# Designing a Minibinder, Swap by Swap: a Bacterial Nitroreductase-Family Target

Our target is a putative NADH dehydrogenase/NAD(P)H nitroreductase from Bacteria, and the sequence shown may be one domain of it.

Target: MPVTDDQIHRMYDIVKMGSTSMNSCPARFVWVRTPEGKARLSKSLKPPNVPKMAGAPLTVIVAYDTEFWRELPKLFPHEDRRKMFADNPAFALDTAIRNSTLQGGYLMMAARAIGLDVGAMSGFSNAAVDEEFFAGTTLKSNFLCNIGVADETALFQRLPRFDFDEVCDVI

Starting binder, 70 residues: SELEEYIERAYEEYLKKEGKSPDDIDEEELKTVLASALLQYAEEKGLDSEKFKKYLKEVEKLAEKMYKNR

This is the structural model for those sequences.
């Protein structure tokens, strides 16, 4: 089943309301749905992920803007924080990666909230994705997500999780 | 068919490039090679999503048949 424009917009409307540090919103999303887009993306995938991506109705490149802070006057008008990031590129990069990962997590929950299955994918070359989709820009890829209606042929048994007491402390 | 000829040619080229015979290819690698060939075909021919989905099913069946007949 294809993923519709309405579903894509609904997922993004949920994502955009998720908290990020300083409302930085560094994530940038490329929604890959057409066979041409899939062909371009496939060149960056480790072999086993090619058929998985080909069969997914939608694959999303979750990227970040390495210069996200240029938009802070719009997104965080309380005070000008651009110099803090411009003068500290390691901190800017950490902020971009951390918060785009967080926004990617919001995307995966948004997909589930509207009844879609989702799977994050790490078996790909970030450098290859960046060259194909983001050459000459300030964007860098973080990870990929396959999104779509669960077809009966791809059901996986749920893997184990930690019990609360194994990884949580209430203090 | 044009698709099947394209796919078979791509597979033969893959085997030559990798220095492999069909016996060296497990089912996962075969499926990957054929999916990649279909994606290349789709890009060259400008397939719409509906044709792509149809052809993907055909290529999956072809991969199963080719693996079984090794």
């Amino acid at each position: 089943m294809p993923v519709t424009d309405d579903q894509i917009h609904r997922m993004y409307d949920i994502v955009k309301m998720g908290s990020t540090s300083m409302n930085s919103c560094p994530a940038r999303f490329v929604w890959v749905r057409t066979p041409e887009g899939k062909a371009r993306l496939s060149k960056s995938l480790k072999p086993p992920n090619v058929p998985k991506m080909a069969g997914a109705p939608l694959t999303v490149i979750v990227a970040y803007d390495t210069e996200f802070w240029r938009e802070l006057p719009k997104l965080f008008p309380h005070e000008d924080r651009r110099k803090m990031f411009a003068d500290n590129p390691a901190f800017a990069l950490d902020t971009a990666i951390r918060n785009s990962t967080l926004q990617g997590g919001y995307l995966m929950m948004a997909a589930r909230a509207i009844g879609l299955d989702v799977g994050a994918m790490s078996g790909f070359s970030n450098a290859a994705v960046d060259e194909e989709f983001f050459a000459g820009t300030t964007l860098k890829s973080n990870f990929l997500c396959n999104i779509g209606v669960a077809d009966e042929t791809a059901l996986f048994q749920r893997l184990p999780r930690f019990d609360f007491d194994e990884v949580c402390d209430v203090i | 068919s044009e698709l099947e000829e394209y796919i078979e040619r791509a597979y033969e080229e893959y085997l030559k490039k990798e220095g492999k015979s069909p016996d060296d290819i497990d089912e996962e690698e075969l499926k990957t090679v054929l999916a990649s060939a279909l994606l290349q075909y789709a890009e060259e021919k400008g397939l719409d999503s509906e044709k792509f989905k149809k052809y993907l099913k055909e290529v999956e069946k072809l991969a199963e048949k080719m693996y079984k007949n090794r």

The structures and the binding outcomes here are all computer estimates drawn from modelled interfaces, and nobody has measured any of them.

## F52→R

The first mutant puts arginine at position 52 on the binder's helix 3. The F52→R variant looks like a far worse binder than the starting design, at least as predicted. F52 packs against the target's P35 and A54. With R52, the model no longer settles on a trustworthy way to dock the binder. My inference is that a charged side chain is a poor replacement for a big aromatic one against two nonpolar residues. The starting design stays our best.

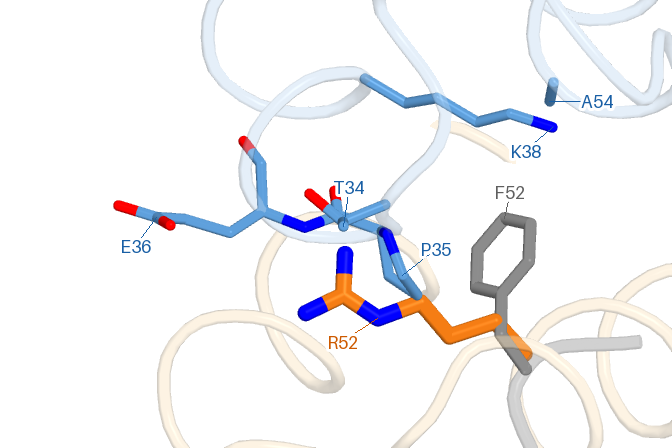
Close-up of F52→R laid onto the earlier design's pose, old side chain gray, new one orange, and target residues T34, P35, E36, K38 and A54 blue. Here and below, any dashes link polar atoms that lie close in one sampled model; the description keeps to bonds found in a majority of the models.

## A35→S/L39→R/S49→A

Next, three swaps at once: two on helix 2 and one, S49→A, on helix 3. A35→S/L39→R/S49→A on the target: probable impairment, and a large one by prediction. Before the change, A35 packs on the target's P51, L39 packs on K38 and A39, and S49 sits loosely near R33, T34 and P35. Afterwards the predicted docking falls apart. One plausible contributor is R39, which brings positive charge towards the target's K38, but the three swaps arrive together and we can't divide the blame. The start remains the best design so far.

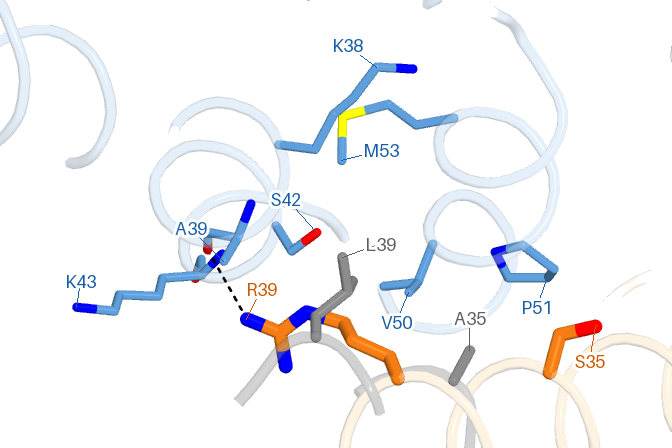
Close-up of L39→R and A35→S with target residues K38, A39, S42, K43, V50, P51 and M53.

## A42→Y/L47→E/L56→A

This mutant changes A42 on helix 2, L47 in the loop that follows, and L56 on helix 3. I'd call A42→Y/L47→E/L56→A a loser for binding the target, and the predicted drop is large. A42 and L47 both lie lightly against the target's P35, while L56 packs on its A54. In the mutant, none of those contacts can be read with confidence. The set adds bulk at 42, adds charge at 47 and removes bulk at 56. Any of these could hurt, and this trial can't say which does. Nothing is carried forward.

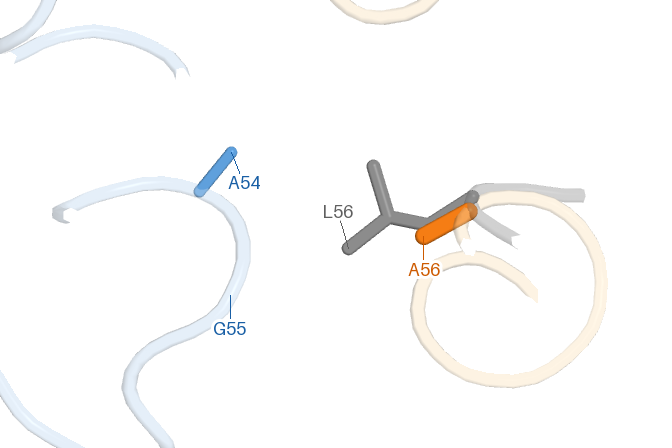
Close-up of L56→A laid onto the earlier design's pose, with target residues A54 and G55.

## L39→T

Now L39 on its own, swapped for threonine in the middle of helix 2. Predicted binding after L39→T is much weaker. L39 packs on the target's K38 and A39, and with T39 the model can't place the binder reliably. Threonine is smaller and more polar than leucine, so I infer that it gives up greasy surface this spot needs. We keep L39.

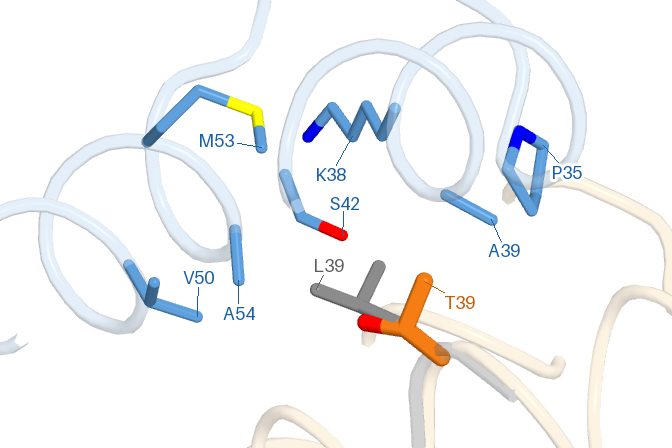
Close-up of L39→T laid onto the earlier design's pose, with target residues P35, K38, A39, S42, V50, M53 and A54.

## L39→M

Same position, but this time the replacement is methionine, which is also greasy and about as large as leucine. So here's the deal with the L39→M variant: it is predicted to bind the target far worse. Again the packing on K38 and A39 gives way to an unreliable pose. Polarity can't be the story here. Perhaps the site is fussy about side-chain shape, but the contacts don't show why so mild a change costs so much. L39 stays, and so does the starting design.

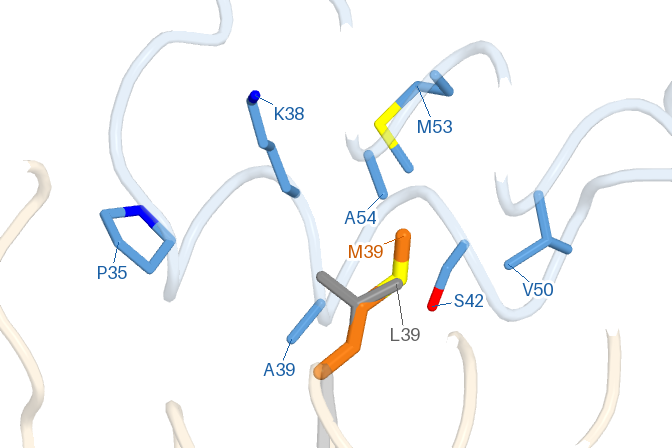
Close-up of L39→M laid onto the earlier design's pose, with target residues P35, K38, A39, S42, V50, M53 and A54.

## K53→Q

Over to helix 3, where lysine 53 becomes glutamine. The K53→Q variant looks like a better binder than the best design so far, according to the model. K53 does little beyond hovering near the target's M1. Q53 makes a side-chain hydrogen bond to the backbone of A54. A polar, uncharged side chain that finds a hydrogen-bonding partner is a reasonable explanation for the gain. This mutant becomes the best design so far.

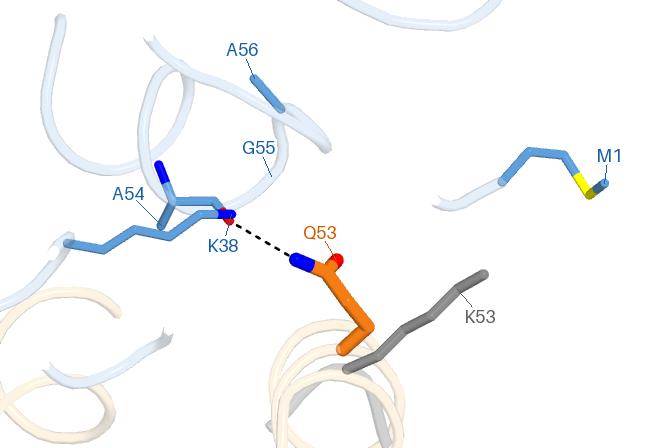
Close-up of K53→Q with target residues M1, K38, A54, G55 and A56.

## A35→T

With Q53 in place, we go back to position 35 on helix 2 and swap alanine for threonine. A35→T on the target: probable improvement. A35 packs on the target's P51 alone, whereas T35 reaches both V50 and P51. The slightly larger side chain probably covers more nonpolar surface. There is a cost, because the new Q53 hydrogen bond to A54 drops out of this model, yet the prediction still favors the swap. T35 is carried forward.

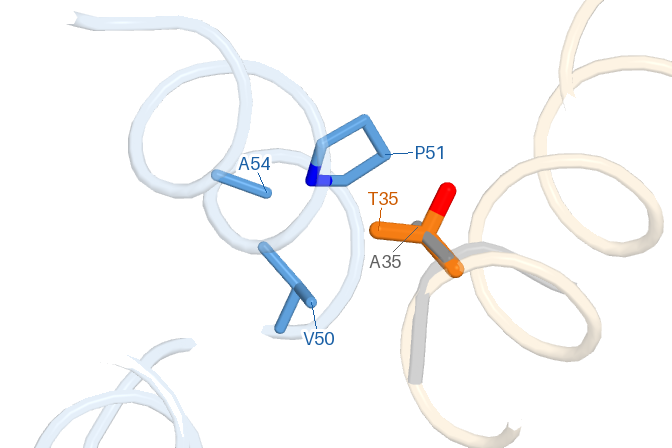
Close-up of A35→T with target residues V50, P51 and A54.

## E28→F/L47→E/S49→M

Three swaps again: E28 near the start of helix 2, L47 in the loop and S49 on helix 3. I'd call E28→F/L47→E/S49→M a loser for binding the target, with a large predicted loss. E28 packs on the target's P48, L47 rests lightly by P35, and S49 hovers near R33, T34 and P35. All of that dissolves into a pose the model doesn't trust. Two of the swaps trade a polar residue for a big greasy one, and the third does the reverse. That may be a poor match for the surroundings, but no swap can be singled out. The best design so far doesn't change.

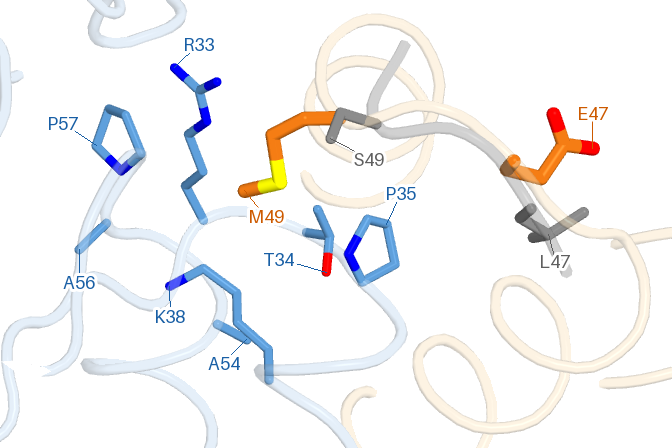
Close-up of S49→M and L47→E with target residues R33, T34, P35, K38, A54, A56 and P57.

## A42→L

Here A42 on helix 2 changes alone, to leucine. Predicted binding after A42→L is much weaker. A42 only grazes the target's P35, so you might expect room for something larger. Instead, the model loses its confident docking. The likely reading is that a small residue is needed because the helix runs close to the target here, though without a reliable pose we can't see the clash. A42 stays.

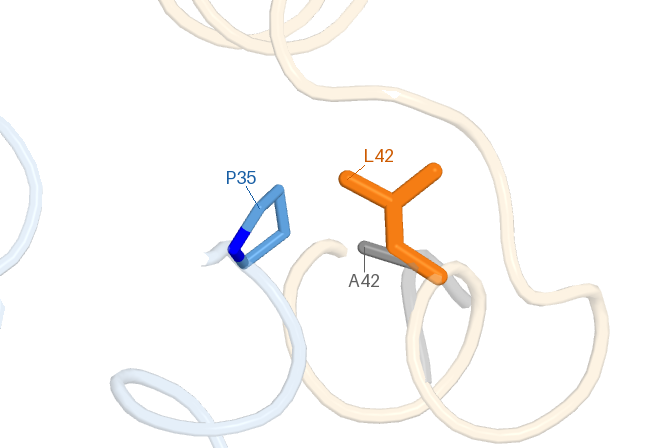
Close-up of A42→L with target residue P35.

## E43→V/E60→L

This pair replaces two glutamates, E43 on helix 2 and E60 on helix 3. So here's the deal with the E43→V/E60→L variant: it is predicted to bind the target better. E43 packs on the target's A39 but holds its negative charge close to another one, on E36. V43 sits lightly by P35, E36 and A39 without that charge, and relief from repulsion is a sensible inference. Position 60 has no steady target contact before or after. Elsewhere, S49 gains a hydrogen bond to the backbone of R33, Q53 regains its bond to A54 and packs on G55, and T32 lets go of P51. The pair shares the credit, and both swaps move forward.

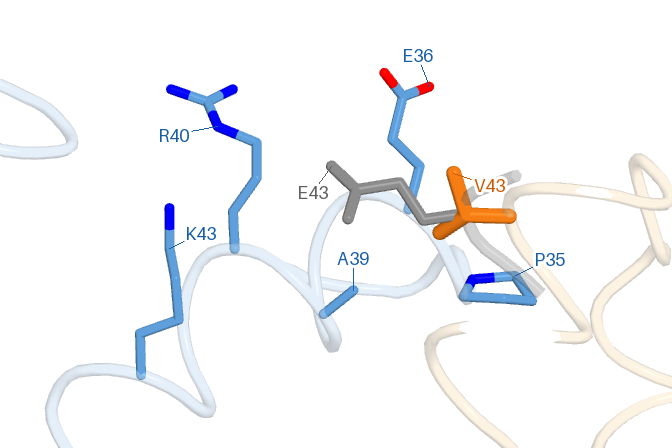
Close-up of E43→V with target residues P35, E36, A39, R40 and K43.

## T35→M/L56→E

Now methionine goes in at 35 on helix 2 and glutamate at 56 on helix 3. The T35→M/L56→E variant looks like a far worse binder than the best design so far, by prediction. T35 packs on the target's V50 and P51, and L56 packs on A54. Neither contact survives in a pose we can rely on. Putting a charge where leucine meets an alanine is an obvious suspect, but M35 changes too, so the cause stays open. Both swaps are dropped.

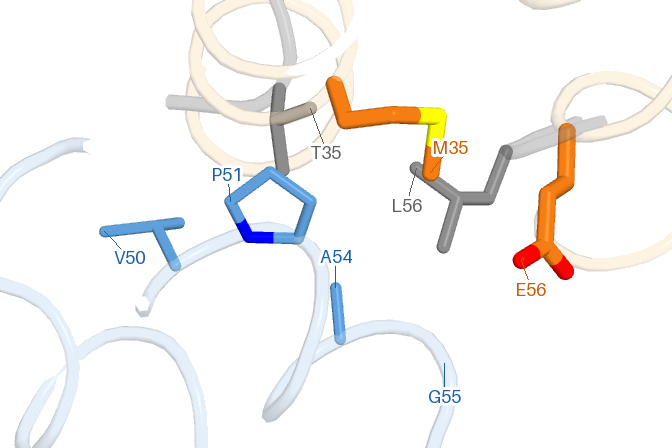
Close-up of T35→M and L56→E with target residues V50, P51, A54 and G55.

## S36→R/Q40→D

Two neighbours on helix 2 change here, one gaining a positive charge and the other a negative one. S36→R/Q40→D on the target: probable wash. S36 only brushes the target's V50. R36 packs on V50 and also hydrogen-bonds to the backbone of S42 and L45. Position 40 has no steady contact either way. Those extra contacts look attractive, yet the predicted outcome doesn't move, and the contacts don't tell us why. The best design so far keeps S36 and Q40.

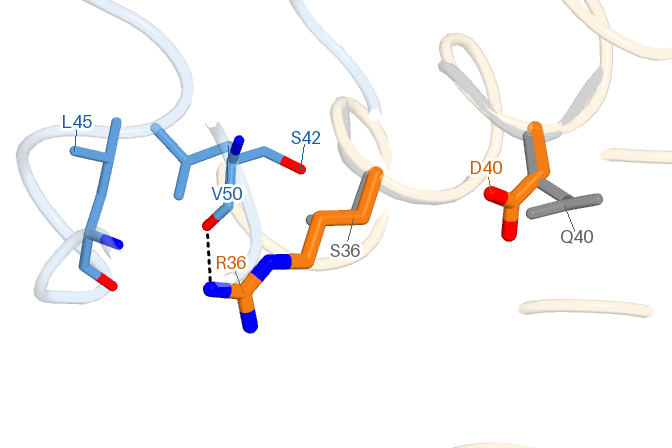
Close-up of S36→R and Q40→D with target residues S42, L45 and V50.

## S21→T/T32→A/S36→R

R36 returns, now with T32→A on the same helix and S21→T in the loop before it. I'd call S21→T/T32→A/S36→R a winner for binding the target, as far as the model can tell. R36 makes the same contacts as before, to S42, L45 and V50. A32 gives up the hydrogen bond to the backbone of P47 but still packs on P47 and V50. Position 21 touches nothing steadily. L60 picks up P51 just as T35 releases it. The arginine's hydrogen bonds may outweigh the lost one, but S36→R came out level in other company, so the credit belongs to the set. All three swaps are carried forward.

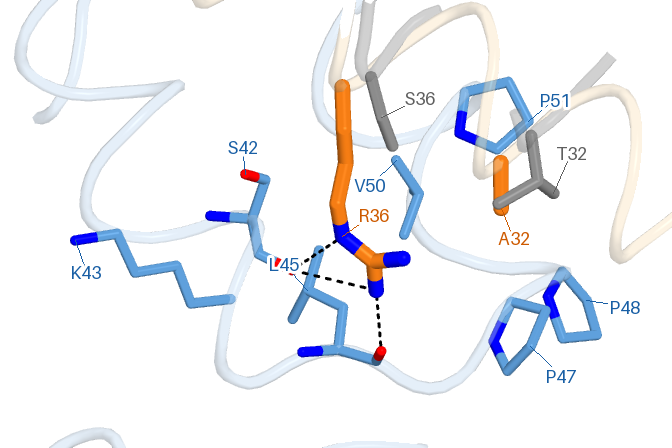
Close-up of T32→A and S36→R with target residues S42, K43, L45, P47, P48, V50 and P51.

## A32→L

Position 32 on helix 2 now goes from alanine to leucine. Predicted binding after A32→L is much weaker. L32 still packs on the target's P47 and V50, so its own contacts look fine. The trouble shows up next door: R36 loses its hydrogen bonds to the backbone of S42 and L45, and T35 shifts from V50 to P51. I infer that the larger side chain pushes its neighbours out of place. A32 stays.

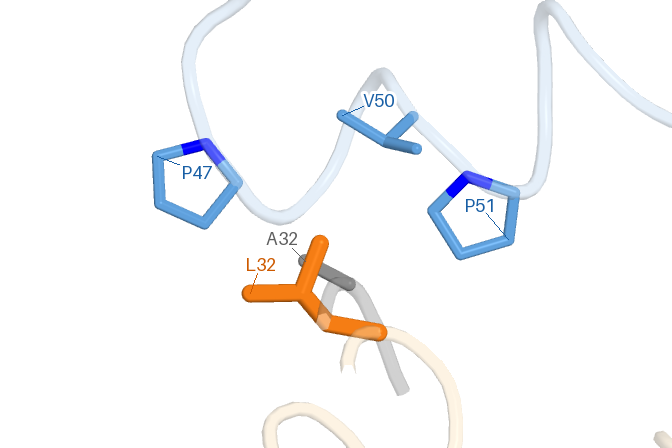
Close-up of A32→L with target residues P47, V50 and P51.

## E28→D

A gentle swap near the start of helix 2: glutamate to aspartate. So here's the deal with the E28→D variant: it is predicted to bind the target about the same. Both residues pack on the target's P48, and R36 picks up some packing on S42. The charge is unchanged and the side chain is only a little shorter, which fits a level result. E28 remains in the best design so far.

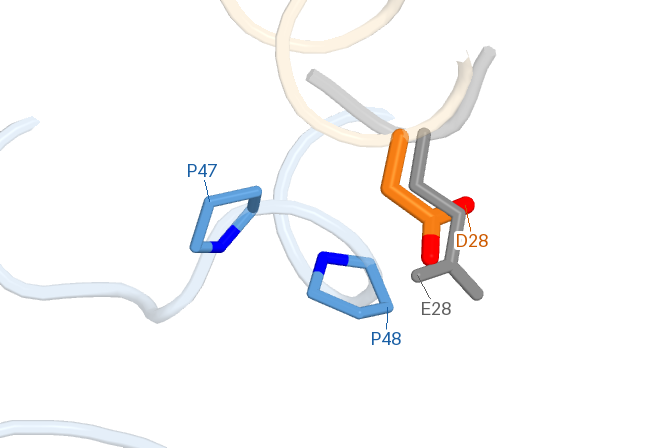
Close-up of E28→D with target residues P47 and P48.

## R36→L/S49→A

This mutant removes a hydrogen-bonding side chain from each helix, R36 from helix 2 and S49 from helix 3. The R36→L/S49→A variant looks like a worse binder than the best design so far, in the model's estimate. L36 still packs on the target's V50 but can't replace the bonds to the backbone of S42 and L45. A49 stays near R33 and P35 without the bond to R33's backbone. L60 also loses P51. Missing hydrogen bonds are the likely reason, though we can't weigh one position against the other. R36 and S49 stay.

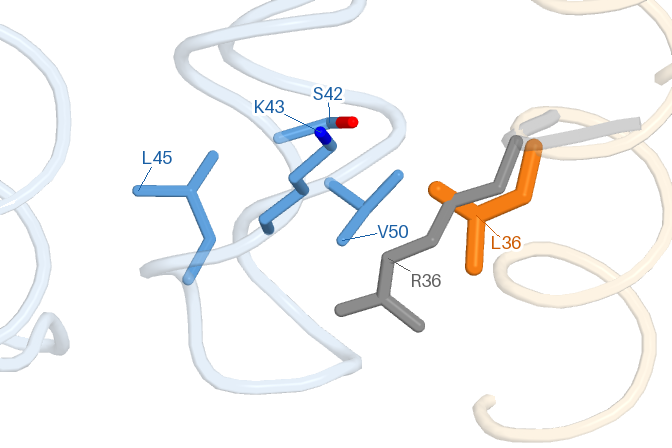
Close-up of R36→L with target residues S42, K43, L45 and V50.

## A32→L/D48→E/S49→A

Leucine 32 is back, joined by D48→E in the loop and S49→A on helix 3. A32→L/D48→E/S49→A on the target: probable impairment, again a large one. L32 keeps P47 and V50, and E48 lies lightly by P35 just as D48 does. But R36 loses its contacts with S42, L45 and V50, and A49 gives up the hydrogen bond to R33. E50 gains some packing on P2, which evidently doesn't make up for it. A32→L is already costly alone, so it probably carries much of the loss. The best design so far holds.

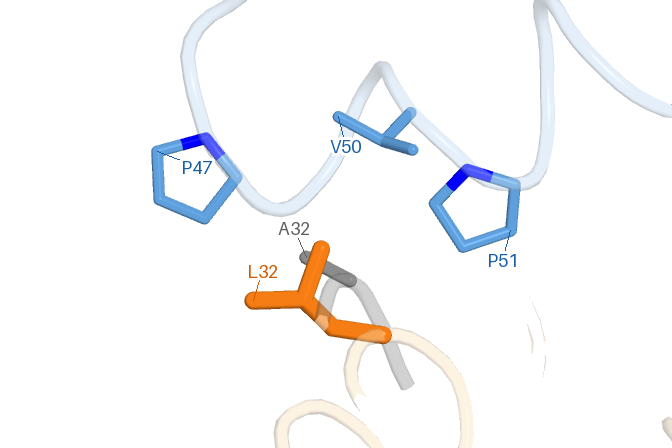
Close-up of A32→L with target residues P47, V50 and P51.

## A32→L/S49→K/Q53→K

Leucine 32 appears once more, this time with lysines at 49 and 53 on helix 3. I'd call A32→L/S49→K/Q53→K a loser for binding the target, and the predicted loss is large. S49 and Q53 hydrogen-bond to the backbone of R33 and A54, and Q53 also packs on G55. In the mutant the docking is no longer dependable. A lysine at 49 brings positive charge near the target's R33, which may add to the known cost of L32. None of the three is kept.

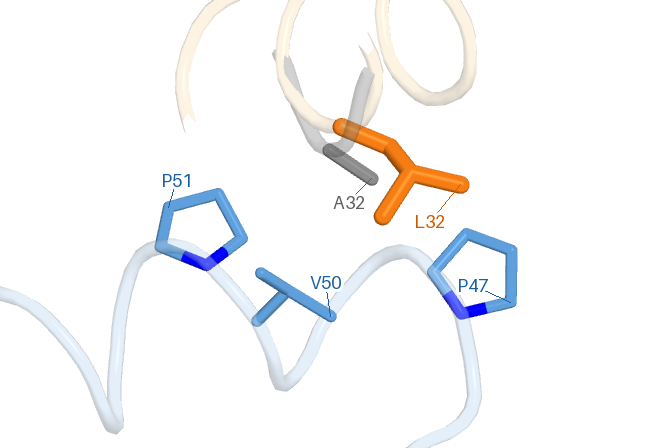
Close-up of A32→L with target residues P47, V50 and P51.

## The design we end with

The overall best is the S21→T/T32→A/S36→R mutant, which also carries K53→Q, A35→T, E43→V and E60→L. It is predicted to bind far better than the starting design.

Final binder: SELEEYIERAYEEYLKKEGKTPDDIDEEELKAVLTRALLQYAVEKGLDSEKFQKYLKEVLKLAEKMYKNR

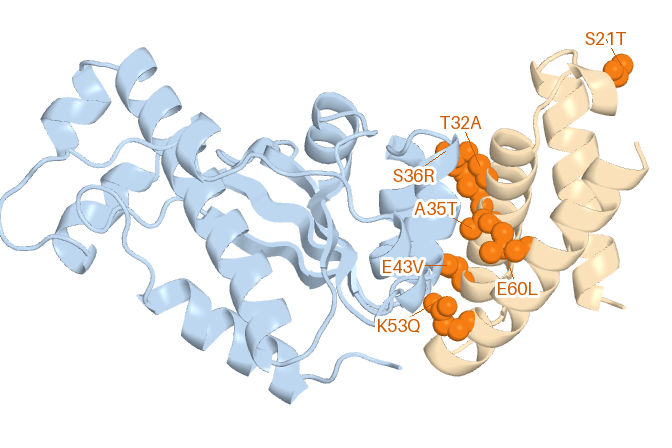
The whole final complex, target pale blue and binder pale orange, with the side chains that differ from the start as orange spheres.

## What this target wants from a binder

The predictions favor two binder helices with a greasy core. On helix 2, L39 packs on the target's P35, K38 and A39, and neither threonine nor methionine stands in for it. On helix 3, F52 covers P35 and A54, and arginine fails there. L56 packs on A54, and both mutants that change it do badly, though always alongside other swaps.

Small residues matter too. The predictions favor alanine at 42 and 32, since leucine is costly at either one. Threonine at 35 does better than alanine, while the larger methionine has only been tried in a failing pair.

Around that core, the modelled interface uses side chains that hydrogen-bond to the target's backbone: R36 to S42 and L45, S49 to R33, and Q53 to A54. Q53 has the clearest support, from a swap made alone. The case for R36 and S49 is softer, because their swaps always come in company. At 28, glutamate and aspartate do equally well against P48.

As for what to avoid, the predictions warn against charge in the greasy core, extra bulk where the helix sits close, and a negative charge at 43 facing the target's E36. That last lesson comes from a paired swap, so hold it a little loosely.